The target is the beta-lactamase hydrolase-like protein phosphatase-like domain-containing protein from Amylibacter sp. SFDW26.

Target sequence: MNESEFNQCIILIGFKKYKGVRVVSVNIKKIDNDFSIADQVNATDIALISAMGFRSIVCVRPDGEDKAQELFEIVANSATISGVEPIYLPVHELEPTQKHVNVFARLFPKMARPILAYSKTGERAKALYVAYCNNAFSAG

Starting nanobody, numbered sequentially along the chain: EVQLVESGGGLVQAGGSLRLSCAASGSLSDVLNMGWYRQAPGKQRVVVASISSSGSTSYSNSVKGRFTISRDNAKNTVYLQMNSLKPEDTAVYYCWLQRVDGGPYWGQGTQVTVSS

Predicted complex (target, then binder):
């Protein structure tokens, strides 16, 4: 089992495996040693995310996309309690813009590692990181 | 665009108190949260406390009951009252400010040293 499969396995199968009741349900995919992505994170997920070793969480999903969506403030309060740095970088567009990438470039060097970024499905969070990495390689 | 200046750090005996201040200036029309992080020697920065624009507060378990965060919106200033200080509270304390759009900013930090 490689590291990426292990991380997904922990999140998908195992928080309360003895009860069969889903308490935490996030799909986490590792991108590299510093950065992972997920679909929607809720406040109840944060204790497990912290126990997995994540030290920062980046919310790429703007508040108000769905009525049932937990507000960033609620996720952030739970993150603070668990010692996980909460960061809000909403991407309202279908794809991140250069403005979003510039903000991420200012923040990323300072974030405590490892980092988990989420959006509704994870795709905007992934696109943001990929765009950042492409700019960094081009500049460097 | 946003500048944060921390003050109030220093050397204090265990059991003592300090009050940190952080003055914010620049583009402040869309501030969501302000707060404090700390970085102990050889460790990564960790969140300590946050306060929302509506005054809602949150604390890490390591400081709950000992530290109090507050803000003065008229002065664009956030405070951290630190009571019952312990040697493990020794760190550089950073102010941060989260905008609704554009992500957070961090200050330069102020040293707090708690001697036994």
């Amino acid at each position: 089992m490689n590291e990426s499969e292990f991380n997904q396995c922990i999140i998908l199968i195992g928080f309360k495996k003895y009860k069969g009741v889903r308490v935490v349900s996030v799909n986490i995919k590792k991108i590299d040693n510093d950065f992972s992505i997920a679909d929607q994170v809720n406040a109840t997920d944060i204790a497990l995310i912290s126990a997995m070793g994540f030290r920062s969480i980046v919310c790429v999903r703007p508040d108000g996309e769905d009525k049932a969506q937990e507000l960033f403030e609620i996720v952030a309060n739970s993150a603070t309690i668990s010692g996980v740095e909460p960061i809000y970088l909403p991407v309202h567009e279908l794809e991140p813009t250069q403005k979003h990438v510039n903000v991420f470039a200012r923040l990323f060097p300072k974030m405590a590692r490892p980092i988990l970024a989420y959006s509704k499905t994870g795709e905007r969070a992934k696109a943001l990181y990929v765009a950042y990495c492409n700019n960094a390689f081009s500049a460097g | 665009e946003v500048q944060l200046v921390e003050s109030g750090g220093g050397l204090v005996q265990a059991g003592g108190s300090l009050r940190l201040s952080c003055a914010a200036s620049g583009s402040l029309s869309d501030v969501l949260n302000m707060g404090w992080y700390r970085q102990a020697p050889g460790k990564q920065r960790v969140v300590v406390a946050s306060i929302s624009s509506s005054g809602s507060t949150s604390y890490s378990n390591s400081v709950k009951g000992r530290f109090t965060i507050s803000r003065d919106n008229a002065k664009n200033t956030v405070y951290l009252q630190m009571n019952s200080l312990k040697p493990e509270d020794t760190a550089v304390y950073y102010c941060w400010l989260q905008r609704v759009d554009g992500g957070p900013y961090w200050g330069q930090g102020t040293q707090v040293t708690v001697s036994s």

All structures and binding changes described here were computed, not measured in the lab.

In the first step, p.Ser58Asp was predicted to weaken binding greatly. Ser58, in the binder's CDR2, had rested against Asn77 and Thr80 on a target helix and hydrogen-bonded to the backbone of Asn77. With aspartate, no reliable complex emerged. A larger, charged side chain was probably hard to accommodate so close to the helix. The starting design remained the baseline.

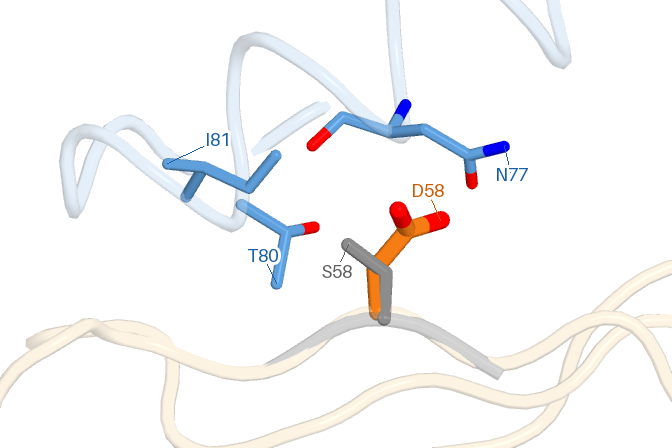
The p.Ser58Asp variant overlaid on the earlier pose near target Asn77, Thr80 and Ile81, with the old side chain gray, the new one orange and target residues blue. The close-ups each come from a single predicted structure, whose polar contacts are dashed; the text goes by what most predictions agree on, which may be fewer bonds.

Introduced into this binder, p.Gly102Met was a predicted improvement. Gly102 in CDR3 had offered a backbone hydrogen bond to target Arg106. Methionine kept that bond and added packing against Val103 on the same helix, so the gain plausibly came from covering a hydrophobic surface that glycine could not reach. In the binder's framework, Arg45 also took over from Gln44 in contacting target Ala112. This variant became the baseline.

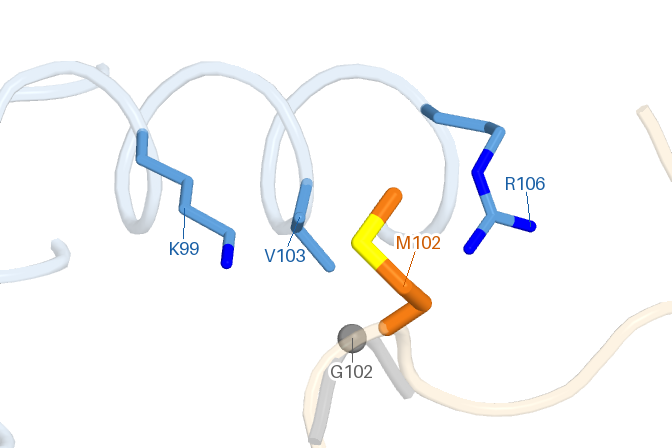
The p.Gly102Met replacement with target Lys99, Val103 and Arg106.

Next, p.Ser58Ile left the binder's modelled hold on the target much looser than the baseline's. The serine had been hydrogen-bonded to target Asn77 and in contact with Thr80, whereas the isoleucine variant could not be placed with confidence. Since a hydrophobic residue had fared as poorly as a charged one, bulk looked like the shared problem, and serine stayed.

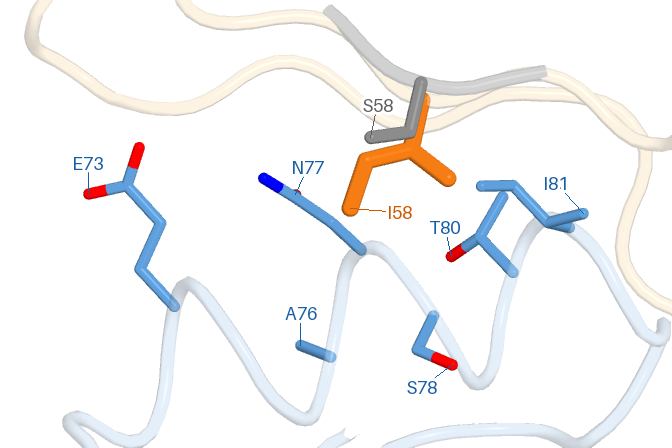
The p.Ser58Ile variant overlaid on the earlier pose near target Asn77, Thr80 and Ile81.

At the same position, p.Ser58Ala appeared beneficial to predicted binding. Alanine gave up the hydrogen bond to target Asn77 but still sat against Asn77 and Thr80. The hydroxyl was evidently dispensable, and a methyl group may have fitted the helix more snugly with no polar group to bury. Ala58 joined Met102 in the baseline.

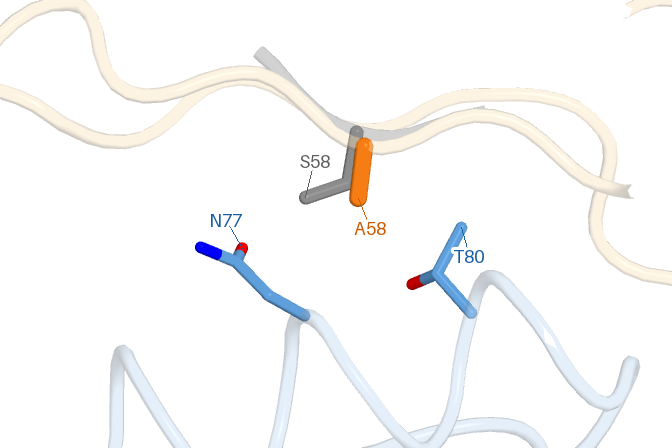
The p.Ser58Ala replacement with target Asn77 and Thr80.

Adding p.Gly103Thr to the binder was expected to make binding far weaker. Gly103 in CDR3 had only grazed target Tyr88, Val103, Arg106 and Leu107, yet threonine left the complex without a dependable pose. A glycine with little contact can still matter, either by leaving room or by allowing backbone angles that a beta-branched residue resists. The replacement was dropped.

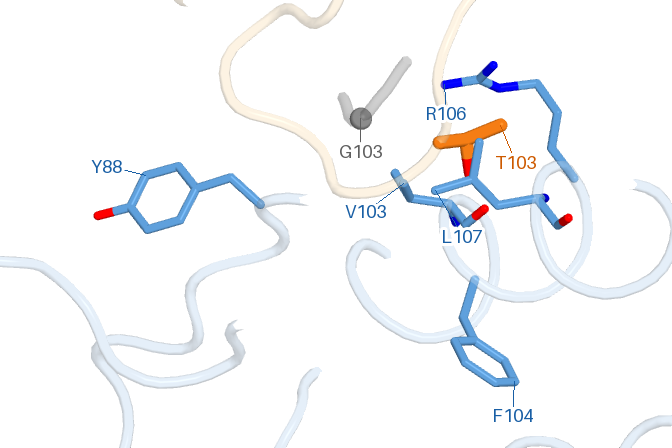
The p.Gly103Thr variant overlaid on the earlier pose near target Tyr88, Val103, Arg106 and Leu107.

In this model, p.Gly103Asn appeared to leave the binder much worse at binding the target. Glycine's light contacts again gave way to an uncertain placement. Asparagine tolerates glycine-like backbone angles better than most residues, so this result pointed toward a lack of room between the target's Tyr88 strand and Arg106 helix, without excluding a change in loop shape. Gly103 was retained.

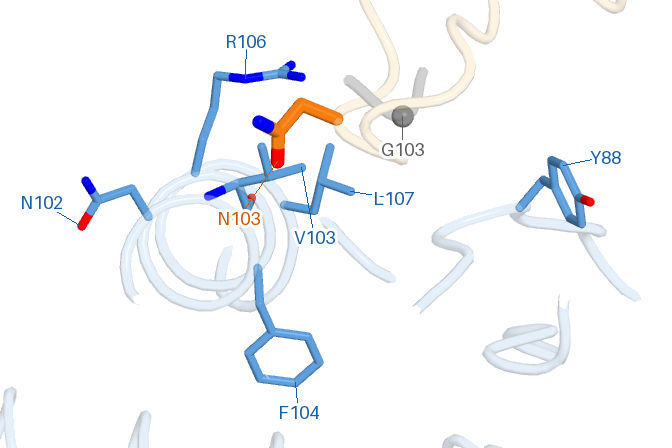
The p.Gly103Asn variant overlaid on the earlier pose near target Tyr88, Val103, Arg106 and Leu107.

Back in CDR2, p.Ser50Ala sharply weakened predicted binding. Ser50 had formed a hydrogen bond with target Thr80, which alanine could not make, and no convincing bound arrangement was found. The hydroxyl may have helped position the binder or support its own local structure. Unlike the same replacement at position 58, this one was not kept.

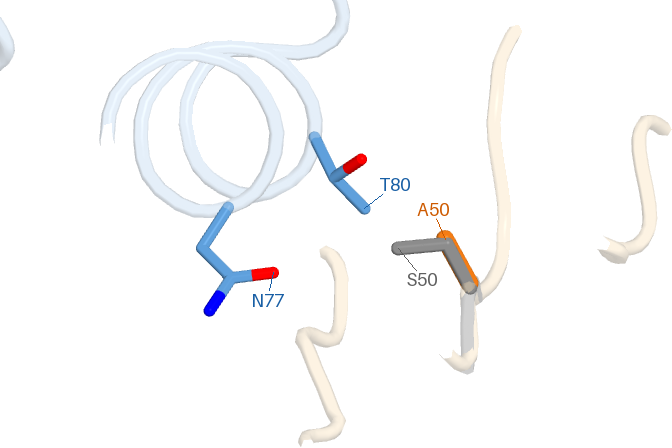
The p.Ser50Ala variant overlaid on the earlier pose near target Asn77 and Thr80.

Introduced into CDR3, p.Asp101Arg was a setback for computed binding. Asp101 had formed a salt bridge with target Lys99 in the starting design, though in the current baseline it only brushed Pro90 and Val103. Arginine made just a glancing contact with target His92. Elsewhere, binder Arg45 gained packing against Lys110 and binder Ser52 a hydrogen bond to Glu73, but these did not compensate. A positive charge near the target's Lys99 may have been unfavorable, and aspartate stayed.

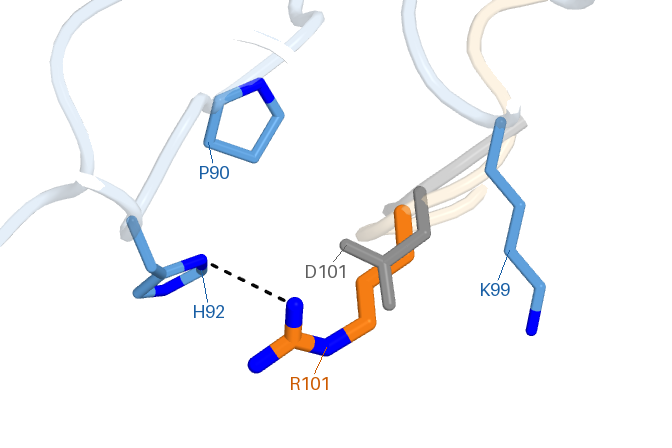
The p.Asp101Arg replacement with target Pro90, His92 and Lys99.

The replacement p.Ser54Ile left the predicted hold on the target far looser. Ser54 in CDR2 had made only marginal contact with target Glu73, and the isoleucine variant had no trustworthy pose. So faint a contact did not explain so large a loss. One possibility was that a beta-branched side chain disturbed the CDR2 turn. The baseline was unchanged.

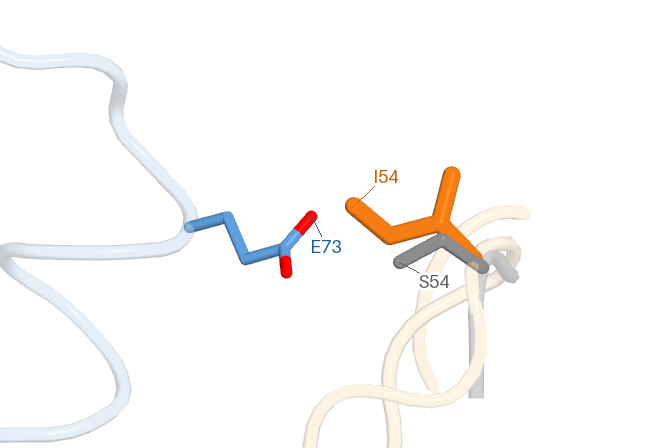
The p.Ser54Ile variant overlaid on the earlier pose near target Glu73.

In CDR1, p.Leu32Ile appeared inconsequential for modelled binding. Leucine and isoleucine both lay against the aromatic rings of target Phe72 and Tyr88, suggesting that this patch accepted either shape of a medium-sized hydrophobic side chain. Binder Gln98 picked up a hydrogen bond to the backbone of target Pro86, with no clear overall benefit. Leu32 was kept.

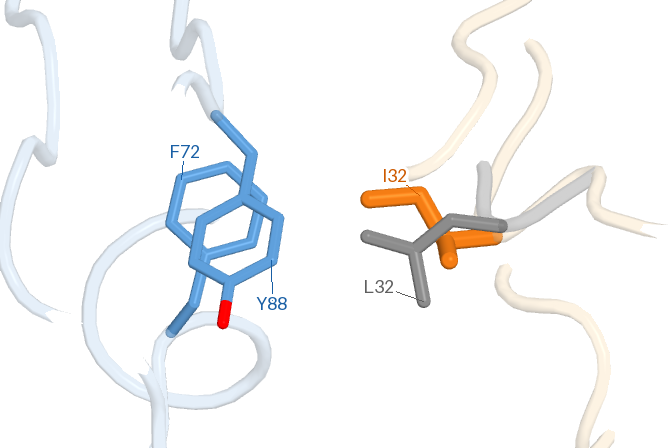
The p.Leu32Ile replacement with target Phe72 and Tyr88.

Adding p.Ala58Asn was expected to make binding much weaker. Alanine's close fit against target Asn77 and Thr80 gave way to a complex that could not be modelled reliably. Asparagine is about the size of aspartate but neutral, which reinforced the inference that space mattered more than charge here. Ala58 remained.

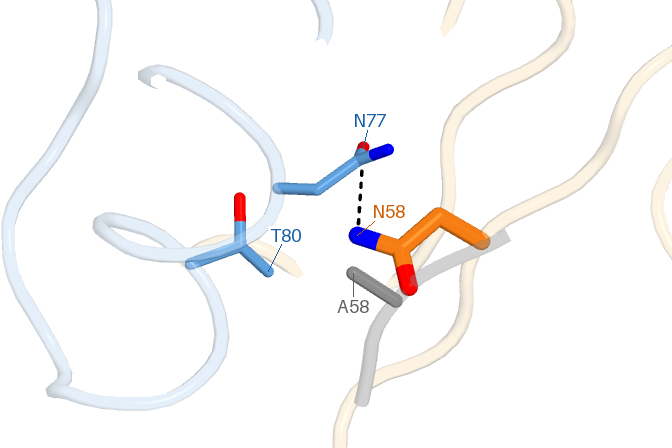
The p.Ala58Asn replacement with target Asn77 and Thr80.

In this model, p.Asn33Arg appeared to leave the binder better at binding the target. Asn33 in CDR1 had hardly reached target Phe72 and Ala76. Arginine lay against Ala76 and hydrogen-bonded to Asn77, so its long, polar-tipped side chain probably helped by spanning the gap to the helix. Meanwhile, binder Gln98 gained a hydrogen bond to the Pro86 backbone, and binder Ser56 lost one to Glu73. Arg33 was carried into the baseline.

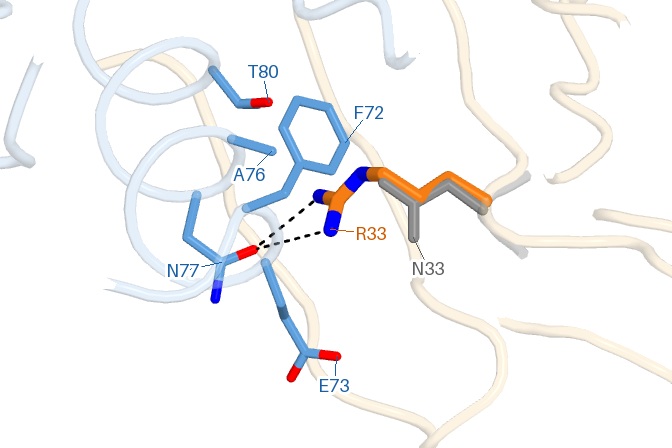
The p.Asn33Arg replacement with target Phe72, Ala76 and Asn77.

The next replacement, p.Ala58Tyr, was predicted to weaken binding severely. Where alanine had tucked against target Asn77 and Thr80, tyrosine yielded no credible pose. An aromatic ring was presumably much too large for a site that had tolerated only serine and alanine, and it was discarded.

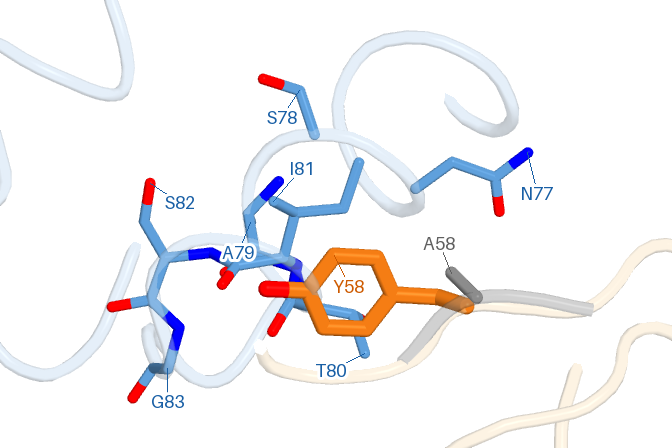
The p.Ala58Tyr variant overlaid on the earlier pose near target Asn77, Thr80 and Ile81.

Introduced into this baseline, p.Gln98Phe was a major predicted setback. Gln98 in CDR3 had hydrogen-bonded to the backbone of target Pro86 and Tyr88 while resting against Ile87 and Tyr88. Phenylalanine contacted Phe72, Pro86 and Tyr88 but could make neither bond, probably leaving polar groups on the strand's edge unsatisfied.

The surrounding interface shifted too. Binder Leu32 lost contact with Phe72, Ser50 lost its bond to Thr80, and Arg33 traded packing against Ala76 for a salt bridge with Glu73. New contacts from binder Gln44 to Ala112 and Arg45 to Lys110 did not make up the difference, so glutamine was retained.

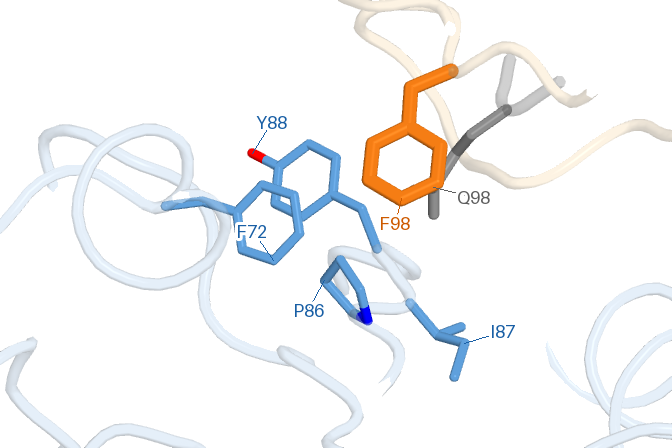
The p.Gln98Phe replacement with target Phe72, Pro86, Ile87 and Tyr88.

Versus the baseline, p.Pro104Leu left the computed hold on the target tighter. Pro104 in CDR3 had contacted target Ile87 and Leu107, with a backbone hydrogen bond to Arg106. Leucine kept that bond and the Leu107 contact but no longer packed against Ile87. Elsewhere, binder Arg33 moved from Ala76 to Phe72, Gln44 met Ala112 and Arg45 met Lys110, while the bonds from Ser50 to Thr80 and Gln98 to Pro86 disappeared.

The local contacts alone did not account for the gain. Removing proline's backbone constraint may have let the binder settle more favorably. This variant became the baseline.

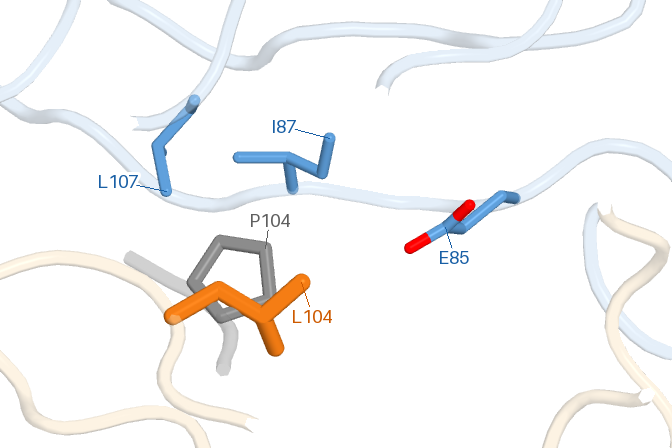
The p.Pro104Leu replacement with target Glu85, Ile87 and Leu107.

In CDR2, p.Ser50Lys appeared highly detrimental to predicted binding. By now Ser50 only skimmed target Asn77 and Thr80, yet lysine left no well-defined complex. A lost hydrogen bond to Thr80 could not be the cause, as the baseline already lacked it. Together with the alanine result, this suggested that the site needed a residue both small and polar. Serine stayed.

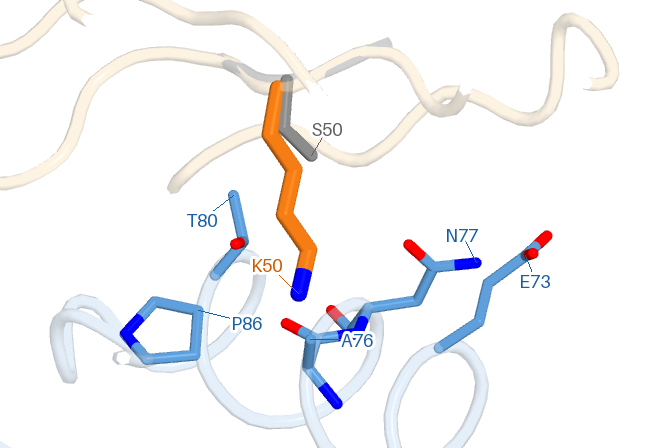
The p.Ser50Lys variant overlaid on the earlier pose near target Ala76, Asn77 and Thr80.

Adding p.Ser54Tyr was expected to make binding little different. In this baseline Ser54 hydrogen-bonded to target Glu73, whereas tyrosine made only slight contact with it. Packing of binder Ser52 against Glu73 and Met102 against Lys99 was also lost. Neither that bond nor small size seemed essential at position 54, which left beta-branching as a possible explanation for the isoleucine result, although the baselines differed. The replacement was not carried forward.

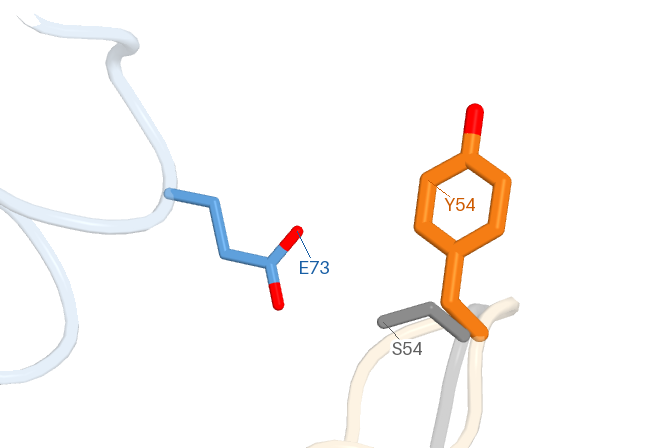
The p.Ser54Tyr replacement with target Glu73.

The best design overall combined p.Asn33Arg, p.Ser58Ala, p.Gly102Met and p.Pro104Leu. It had a confidently modelled interface and was predicted to bind far better than the starting nanobody.

Final sequence: EVQLVESGGGLVQAGGSLRLSCAASGSLSDVLRMGWYRQAPGKQRVVVASISSSGSTAYSNSVKGRFTISRDNAKNTVYLQMNSLKPEDTAVYYCWLQRVDMGLYWGQGTQVTVSS

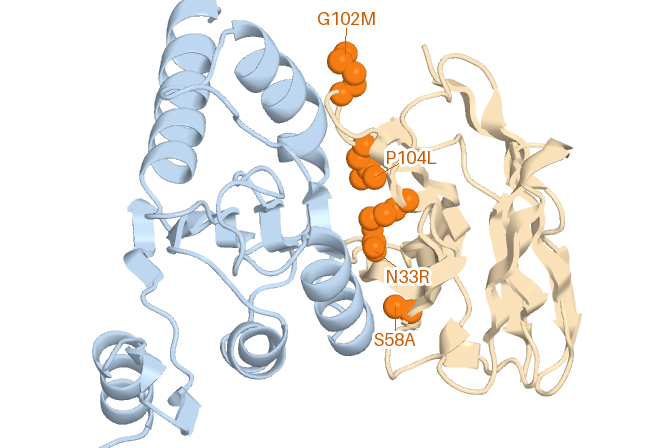
The whole final complex, with the target pale blue, the binder pale orange and the side chains that differ from the start shown as orange spheres.

Along the target helix from Phe72 to Ile81, the predictions favored small binder residues where the surfaces came close: alanine at 58 and serine at 50, facing Asn77 and Thr80. They favored the longer reach of arginine at 33, and accepted leucine or isoleucine at 32 against Phe72 and Tyr88. At the neighboring strand, they preferred Gln98, able to hydrogen-bond to the Tyr88 backbone, over an aromatic ring.

Against the helix from Lys99 to Lys110, the predictions favored hydrophobic methionine at 102 and leucine at 104, both with backbone bonds to Arg106, and glycine between them. Binder Tyr105 and Trp106 also packed against this helix, Gln44 and Arg45 engaged target Glu85, Lys110, Ala112 and Arg113, and Val47 and Asn61 met the region around Thr80 and Ile81, though none of these was varied. The replacements to avoid, by these predictions, were anything larger than serine at 58, threonine or asparagine at 103, alanine or lysine at 50, isoleucine at 54, phenylalanine at 98 and, less severely, arginine at 101.